# A nanobody against an HxlR family transcriptional regulator

## The starting design

The target was a DNA-binding HxlR family transcriptional regulator from Pseudomonadota, and the binder was a 112-residue nanobody.

Target sequence: MPTNSHSVLHCQGEHDHAAQTSCSLGKVIDRLADKWAIMAIAQLSDGSLRFNELMRRLPGVSHRMLTLTVRALERDGIVLRTASHSGPAKVDYTLTELGISLLGPLGHLARWADARQDDIVAARASYDQAETARKETQARQHRL

Starting design: EVQLVESGGGLVQAGGSLRLSCVASGITLGDGLNAWYRQPPGNERDWVATINKRDELYADSVKGRFTVSRDNAKNTLYLQMNSLEPEDTATYYCWDYRNDIWGQGTLVTVSS

Structure prediction before any mutation:
């Protein structure tokens, strides 16, 4: 076990080497690592949507990917699939109580990302410039 | 200043009704996501109801008894609570998702 048990992001109480996959934080990350899961939850924060309405609000998602995403969200109890009154075989997707409870933590992360995006862009540019300089130095050293 | 202020709590007998209000200042509620939560004495805060652009959603324990609504002219969120039970005794809080702000709460006590 790691000696730094004070980290809130560090999984404790799970033994062996796969801490991410064996703790509650790791399991949540596995479910939400798919960007379509996060984006679907965000779209459903405005209320229920049918599949095609949800797909239109998620540019770039394929029908197959969204199908897998909503099934996983339903399996985890984040989304509820209910029958619609608007014609045969139509269903709505709605956030459950568990799904709504995720909006707070996701909102905090989203606000952080929005506030710090210029810093991230600047750091990436600085890294890329340093990488270019390193490769040029290596090339000069090989000429000798 | 941005704030949410709850009111309308009090002491009521089982079977009675109360209407809670949550007045927003410094923000506009509009058709955004707002919710009511409650914290029973000595317990954690539980979700009660949510209103957003298209839907009103309720915890199973309050379905059919509570109604969430919003009056945008008054910039106010409401919770109509009917057929109150002693288990509904809690401090009730309103929440605005967009700004991530909470009210300070209003106490509801349901006597048997």
């Amino acid at each position: 076990m790691p000696t730094n048990s004070h980290s809130v992001l560090h999984c404790q109480g799970e033994h062996d080497h796969a801490a991410q996959t064996s703790c509650s934080l790791g399991k949540v990350i596995d479910r939400l690592a798919d960007k379509w899961a996060i984006m679907a939850i965000a779209q459903l924060s405005d209320g229920s949507l049918r599949f095609n309405e949800l797909m239109r609000r998620l540019p770039g998602v394929s029908h197959r990917m969204l199908t897998l995403t909503v099934r996983a969200l339903e399996r985890d109890g984040i989304v509820l699939r209910t029958a619609s009154h608007s014609g045969p075989a139509k269903v709505d997707y709605t956030l459950t109580e568990l799904g709504i409870s995720l909006l707070g933590p996701l909102g905090h992360l989203a606000r952080w990302a929005d506030a710090r995006q210029d810093d991230i862009v600047a750091a990436r540019a600085s890294y890329d410039q340093a990488e270019t300089a390193r490769k040029e130095t290596q090339a000069r050293q090989h000429r000798l | 200043e941005v704030q949410l202020v709850e009111s309308g709590g009090g002491l009521v007998q089982a079977g009675g009704s109360l209407r809670l209000s949550c007045v927003a200042s410094g923000i506009t509620l509009g058709d955004g996501l707002n919710a009511w939560y409650r914290q029973p004495p000595g317990n954690e805060r539980d979700w009660v109801a949510t209103i957003n652009k298209r839907d009103e959603l309720y915890a199973d324990s309050v379905k059919g008894r509570f109604t969430v609504s919003r009056d945008n002219a008054k910039n106010t969120l409401y919770l109509q609570m009917n057929s109150l039970e002693p288990e509904d005794t809690a401090t009730y809080y309103c929440w605005d998702y967009r700004n991530d702000i909470w009210g300070q709460g209003t106490l509801v006590t349901v006597s048997s």

All structures and binding outcomes here were predicted from models of the complex, not measured. Residues are numbered sequentially along each chain, not by an antibody scheme.

The nanobody's CDR2 lay along the target's Ser45 to Leu49, where a helix ends in a loop, and made several backbone hydrogen bonds there. From CDR1, Leu33 touched the target's Ser45. Framework Trp47 and CDR3 met another target helix, spanning Glu97 to Arg111, where the binder's Asp100 formed a salt bridge with Arg111.

Each round mutated the parent sequence, meaning the best design so far, and was compared with it.

## CDR2 and the CDR3 contacts

Round 1 made K53R and L57R in CDR2. Lys53 had packed against the target's Asp46 and shared a backbone hydrogen bond with it, while Leu57 had rested on the target's Thr94. Predicted affinity fell sharply, and the variant could not be placed with confidence. The bulky, charged guanidinium groups may have been hard to accommodate, though neither could be blamed alone.

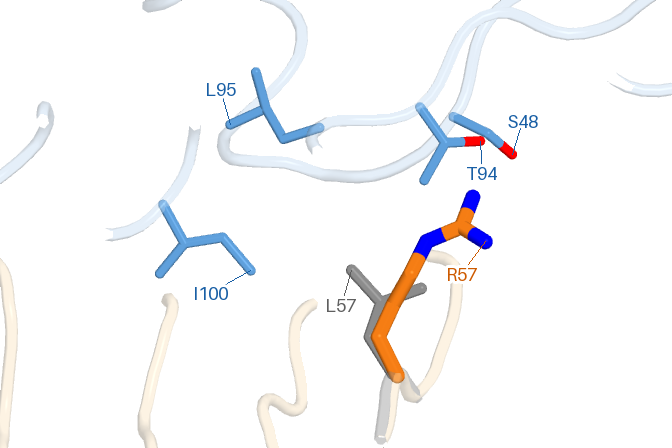
L57R overlaid on the parent's pose near the target's Thr94, Leu95 and Ile100, with the old side chain gray, the new one orange and target residues blue. Throughout, dashed lines are the polar contacts of just the one model drawn; the text follows the consensus of the predictions, so the two can differ.

Round 2 combined R54K and D55L in CDR2 with Y97F in CDR3. Arg54 had packed on the target's Asp46, Gly47 and Leu49 and hydrogen-bonded to the backbone from Asp46 to Ser48. Asp55 had hydrogen-bonded to the target's Ser48, and Tyr97 had leaned on its Leu103. The result was a large fall in predicted affinity, with no reliable pose. Leucine cannot make aspartate's side-chain hydrogen bonds, which was one plausible cost.

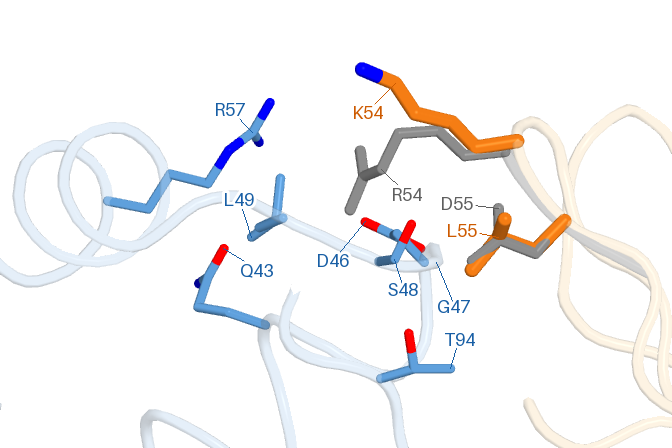
R54K and D55L overlaid on the parent's pose, beside the target's Asp46, Gly47, Ser48 and Leu49.

Round 3 paired T50V with Y97R. Thr50 in CDR2 had touched the target's Ile100, and Tyr97 its Leu103. Predicted affinity again fell steeply, and no dependable pose emerged. A positive charge beside the greasy Leu103 may have been unfavorable, but the loss of the threonine hydroxyl could also have mattered.

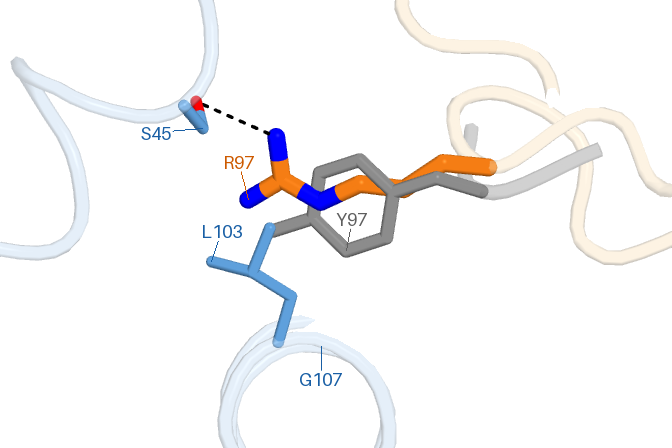
Y97R near the target's Ser45, Leu103 and Gly107.

Round 4 tried E56T, at a CDR2 position with no lasting target contact. Predicted affinity was essentially unchanged, and the parent was kept. Threonine made no steady contact either, suggesting that this side chain contributed little to the interface.

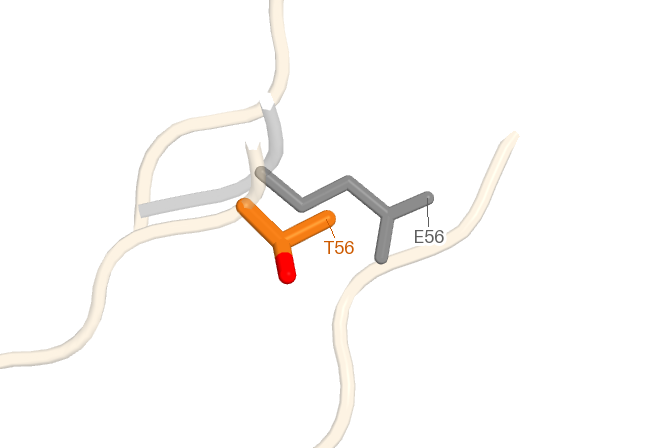
E56T, with no target residue near enough to be drawn.

Round 5 made R54Q and R98G. Arg54 had lain along the target's Asp46 to Leu49, close to the like charge of its Arg57, while Arg98 in CDR3 had only grazed the target's Arg111. Predicted affinity fell, and the pose became uncertain. Any relief from charge repulsion was apparently outweighed, perhaps by lost arginine contacts or a more flexible CDR3. The starting design remained the parent.

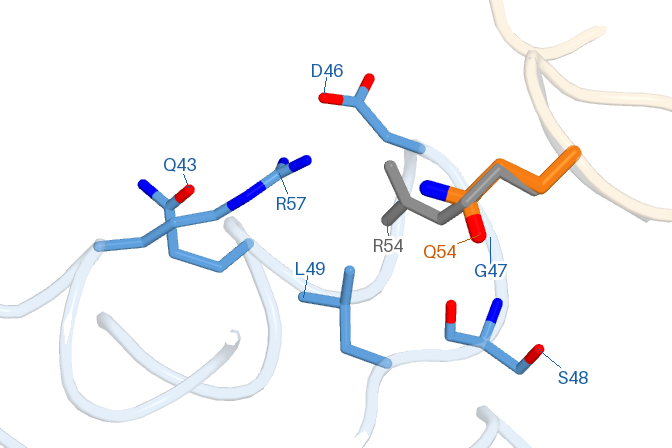
R54Q beside the target's Asp46, Gly47, Ser48, Leu49 and Arg57.

## Around the target's Ser45, Ser48 and Leu103

Round 6 introduced L33V and Y97Q. Leu33 had packed against the target's Ser45, and Tyr97 against its Leu103. Predicted affinity rose, and this variant became the parent sequence. Val33 touched both Ser45 and Leu103, while Gln97 kept the Leu103 contact and added a hydrogen bond to its backbone. The binder's Asp100 lost its salt bridge with the target's Arg111. The smaller side chains may have let the helix settle closer, although their contributions could not be separated.

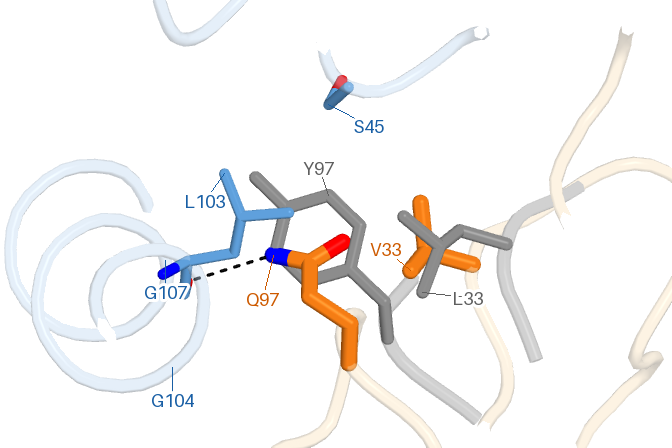
Y97Q and L33V near the target's Ser45, Leu103, Gly104 and Gly107.

Round 7 combined D55T with W95G and N99Q in CDR3. Asp55 had packed on the target's Gly47 and hydrogen-bonded to Ser48. Trp95 by now only brushed the target's Ile100, Leu103 and Gly104, and Asn99 barely reached its Arg111. Predicted affinity rose again, and all three mutations were carried forward.

Thr55 lost the Ser48 hydrogen bonds, Gly95 made no steady contact, and Gln99 still only skimmed Arg111. The new contacts appeared elsewhere. The binder's Gln97 packed on the target's Ile100 and traded its Leu103 hydrogen bond for a backbone-to-backbone bond with Gly104, while the binder's Arg98 gained a hydrogen bond to the target's Ser45. Removing the large tryptophan may have allowed CDR3 to reseat, but that mutation was never tested alone.

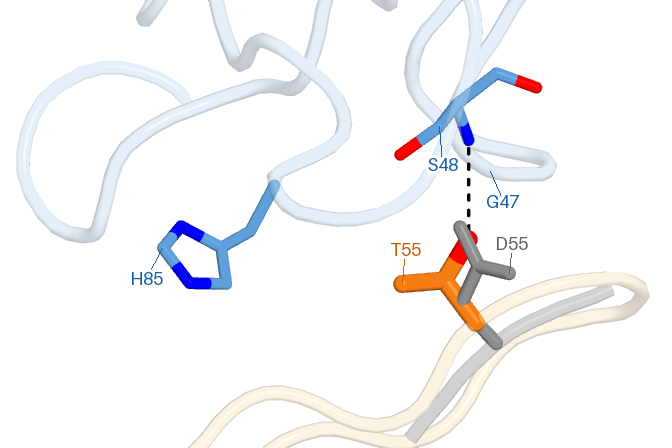
D55T beside the target's Gly47, Ser48 and His85.

Round 8 tested V33L, where valine had touched the target's Ser45 and Leu103. This single mutation brought a large fall in predicted affinity and left no convincing pose. Leucine had been accommodated in the starting design, so the likely explanation was that the altered CDR3 left less room for it.

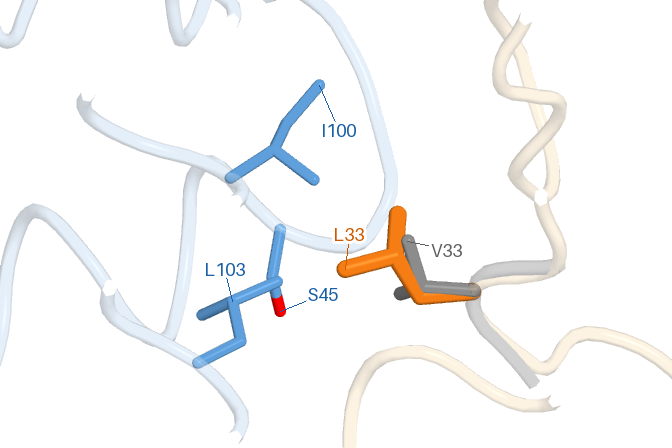
V33L overlaid on the parent's pose, near the target's Ser45, Ile100 and Leu103.

Round 9 made V33I and R54H. Val33 had sat against the target's Ser45 and Leu103, and Arg54 along its Asp46 to Leu49. Predicted affinity fell heavily, with no trustworthy placement. Isoleucine may have crowded the valine site, or histidine may have lacked arginine's reach along the loop.

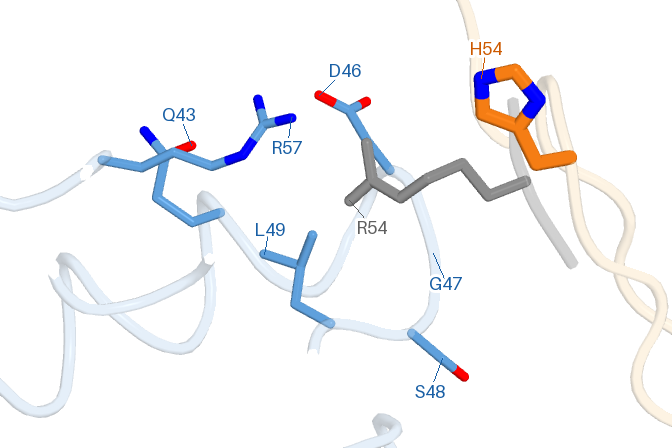
R54H overlaid on the parent's pose, beside the target's Asp46, Gly47, Ser48 and Leu49.

Round 10 made T55D, replacing a threonine that only lightly touched the target's Gly47 and Ser48. Predicted affinity rose, giving a new parent sequence. Asp55 again packed on Gly47 and hydrogen-bonded to both the side chain and backbone of Ser48, a role well suited to a short carboxylate. This suggested that round 7 had gained despite D55T, through W95G, N99Q or both.

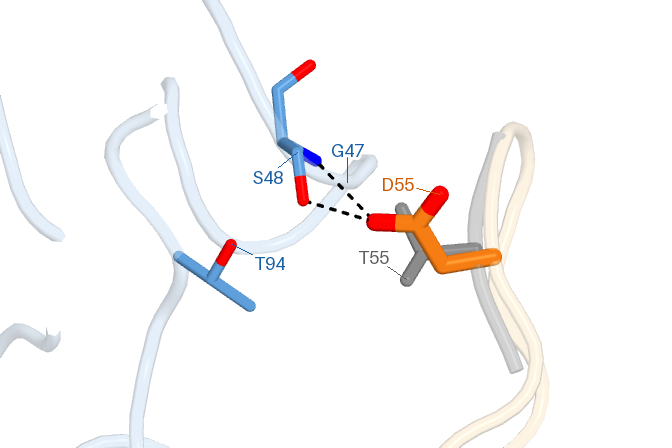
T55D beside the target's Gly47, Ser48 and Thr94.

## The flanks and centre of the interface

Round 11 combined N52Y and L57I in CDR2 with D100S in CDR3. Asn52 had packed on the target's Ser45 and Asp46 and hydrogen-bonded to the Ser45 backbone. Leu57 had touched the target's Thr94, and Asp100 had hydrogen-bonded to its His108. Predicted affinity fell a long way, and the pose was no longer well defined. A tyrosine ring in asparagine's compact site was a plausible cause, though the other mutations may have contributed.

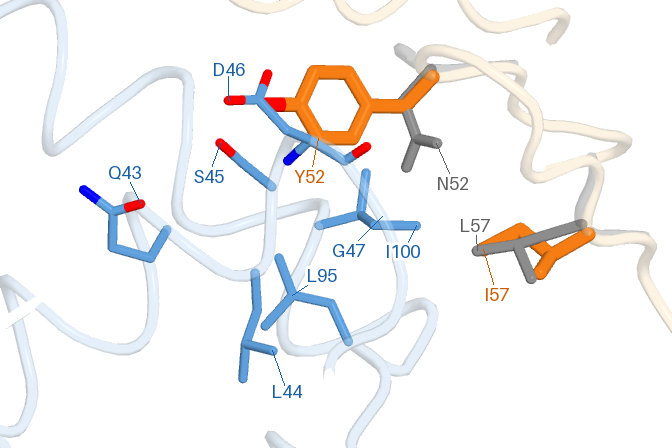
N52Y and L57I overlaid on the parent's pose, near the target's Ser45, Asp46, Leu95 and Ile100.

Round 12 tried L57Q alone, removing the leucine that lay on the target's Thr94. Predicted affinity held about level, so the parent stayed. Gln57 hydrogen-bonded to the backbone of the target's Leu95 instead, apparently an even exchange for the lost packing.

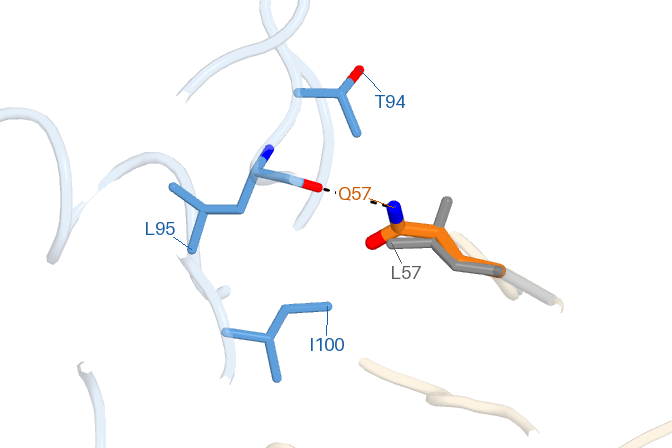
L57Q near the target's Thr94, Leu95 and Ile100.

Round 13 made V33S at the position contacting the target's Ser45 and Leu103. Predicted affinity fell. Ser33 scarcely reached either residue, although the binder's Trp47 picked up the target's Ile100 and its Gln99 gained a backbone hydrogen bond with the target's Arg111. Serine was probably too small and polar to fill the space, just as leucine had seemed too large alongside the altered CDR3.

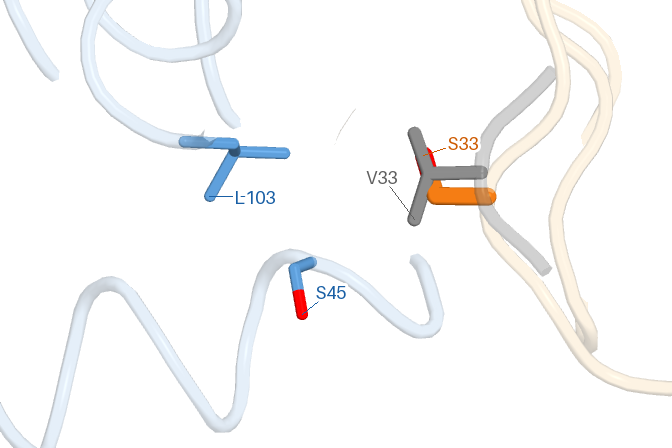
V33S beside the target's Ser45 and Leu103.

## CDR3 along the target helix

Round 14 paired R98Y with D100E. In this parent, Arg98 had a hydrogen bond to the target's Ser45, a salt bridge with Asp46, packing on Leu103 and a backbone hydrogen bond with Arg111. Asp100 had packed on and hydrogen-bonded to the target's His108. There was a large fall in predicted affinity.

Tyr98 packed on the target's Leu103 and Gly107 but made none of arginine's polar contacts. Glu100 formed a salt bridge with Arg111 while losing the His108 hydrogen bond. The binder's Val33 and Thr50 also lost their packing, and its Asp60 came near the target's like-charged Glu97. The whole nanobody seemed to have shifted, at a cost the new salt bridge did not repay.

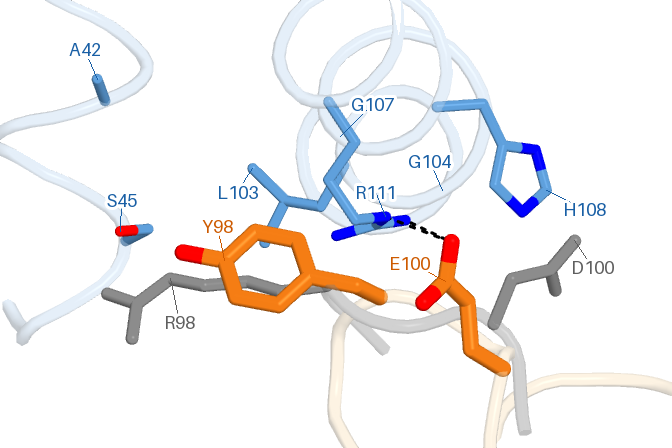
R98Y and D100E near the target's Ser45, Leu103, Gly107, His108 and Arg111.

Round 15 made V33L and Q97Y. Val33 had contacted the target's Ser45 and Leu103, while Gln97 had packed on its Ile100 and Leu103 and bonded backbone to backbone with Gly104. Predicted affinity fell sharply, and no credible pose was found. These were the starting residues at both positions, so their fit evidently depended on the presence of Trp95, Asn99 or both. V33L had already been costly alone, leaving tyrosine's share unknown.

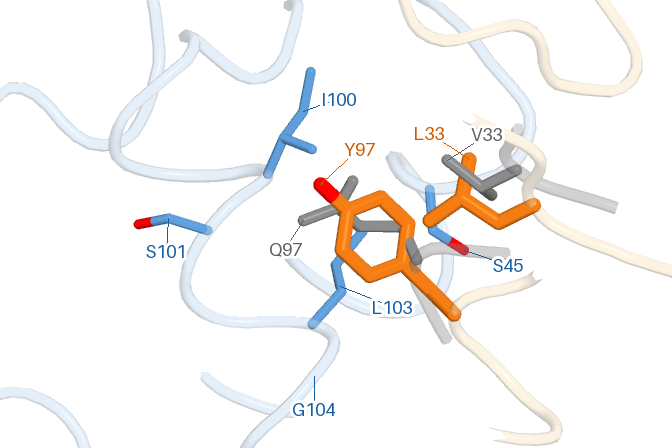
Q97Y and V33L near the target's Ser45, Ile100, Leu103 and Gly104.

Round 16 tested D100Q, replacing the aspartate that hydrogen-bonded to the target's His108. Predicted affinity fell. Gln100 packed on the target's Gly104 instead, and the binder's Gln97 lost its backbone bond to that glycine. The longer, neutral side chain probably gave up an anchor that had helped position CDR3.

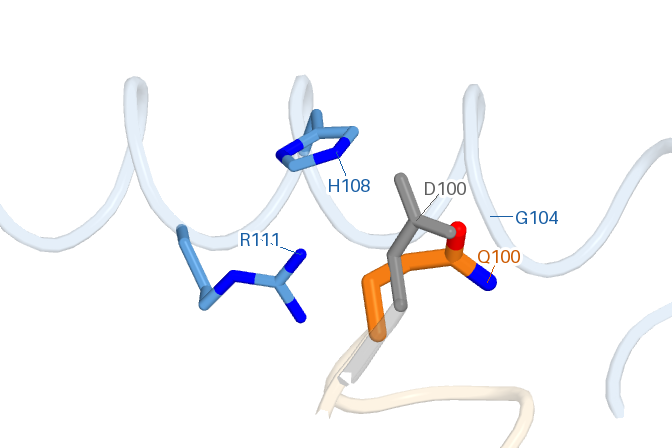
D100Q near the target's Gly104, His108 and Arg111.

## The resulting interface

The best design was the parent from round 10, carrying L33V, W95G, Y97Q and N99Q. Its predicted affinity was far above that of the starting design, although the modelled interface was only moderately confident.

Final design: EVQLVESGGGLVQAGGSLRLSCVASGITLGDGVNAWYRQPPGNERDWVATINKRDELYADSVKGRFTVSRDNAKNTLYLQMNSLEPEDTATYYCGDQRQDIWGQGTLVTVSS

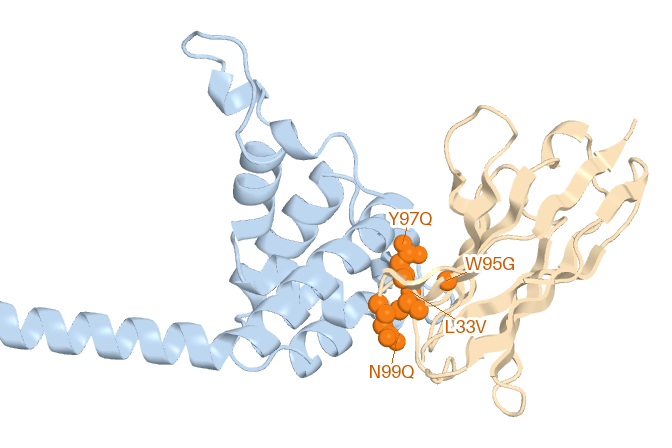
The whole final complex, with the target pale blue, the binder pale orange and side chains that differ from the start as orange spheres.

## What this target wants from a binder

Along the target's Ser45 to Leu49, the predictions favored a CDR2 rich in hydrogen bonds. The clearest preference was aspartate over threonine at binder position 55, facing the target's Ser48. The binder's Asn52, Lys53 and Arg54 also carried this contact, and every variant replacing one of them fared worse, though always alongside other mutations.

Against the target's Ile100 to His108, the predictions favored a compact hydrophobic valine at binder position 33 and glutamine at 97, in a design with Gly95 and Gln99. They also favored keeping the binder's Arg98, which reached the target's Ser45 and Asp46, and a short acidic side chain at 100, facing the target's His108. Binder positions 56 and 57 tolerated threonine and glutamine, respectively.

With that CDR3, the predictions argued against leucine or serine at 33, against glutamine at 100, and against trading the polar contacts of Arg98 and Asp100 for aromatic packing and a salt bridge to the target's Arg111.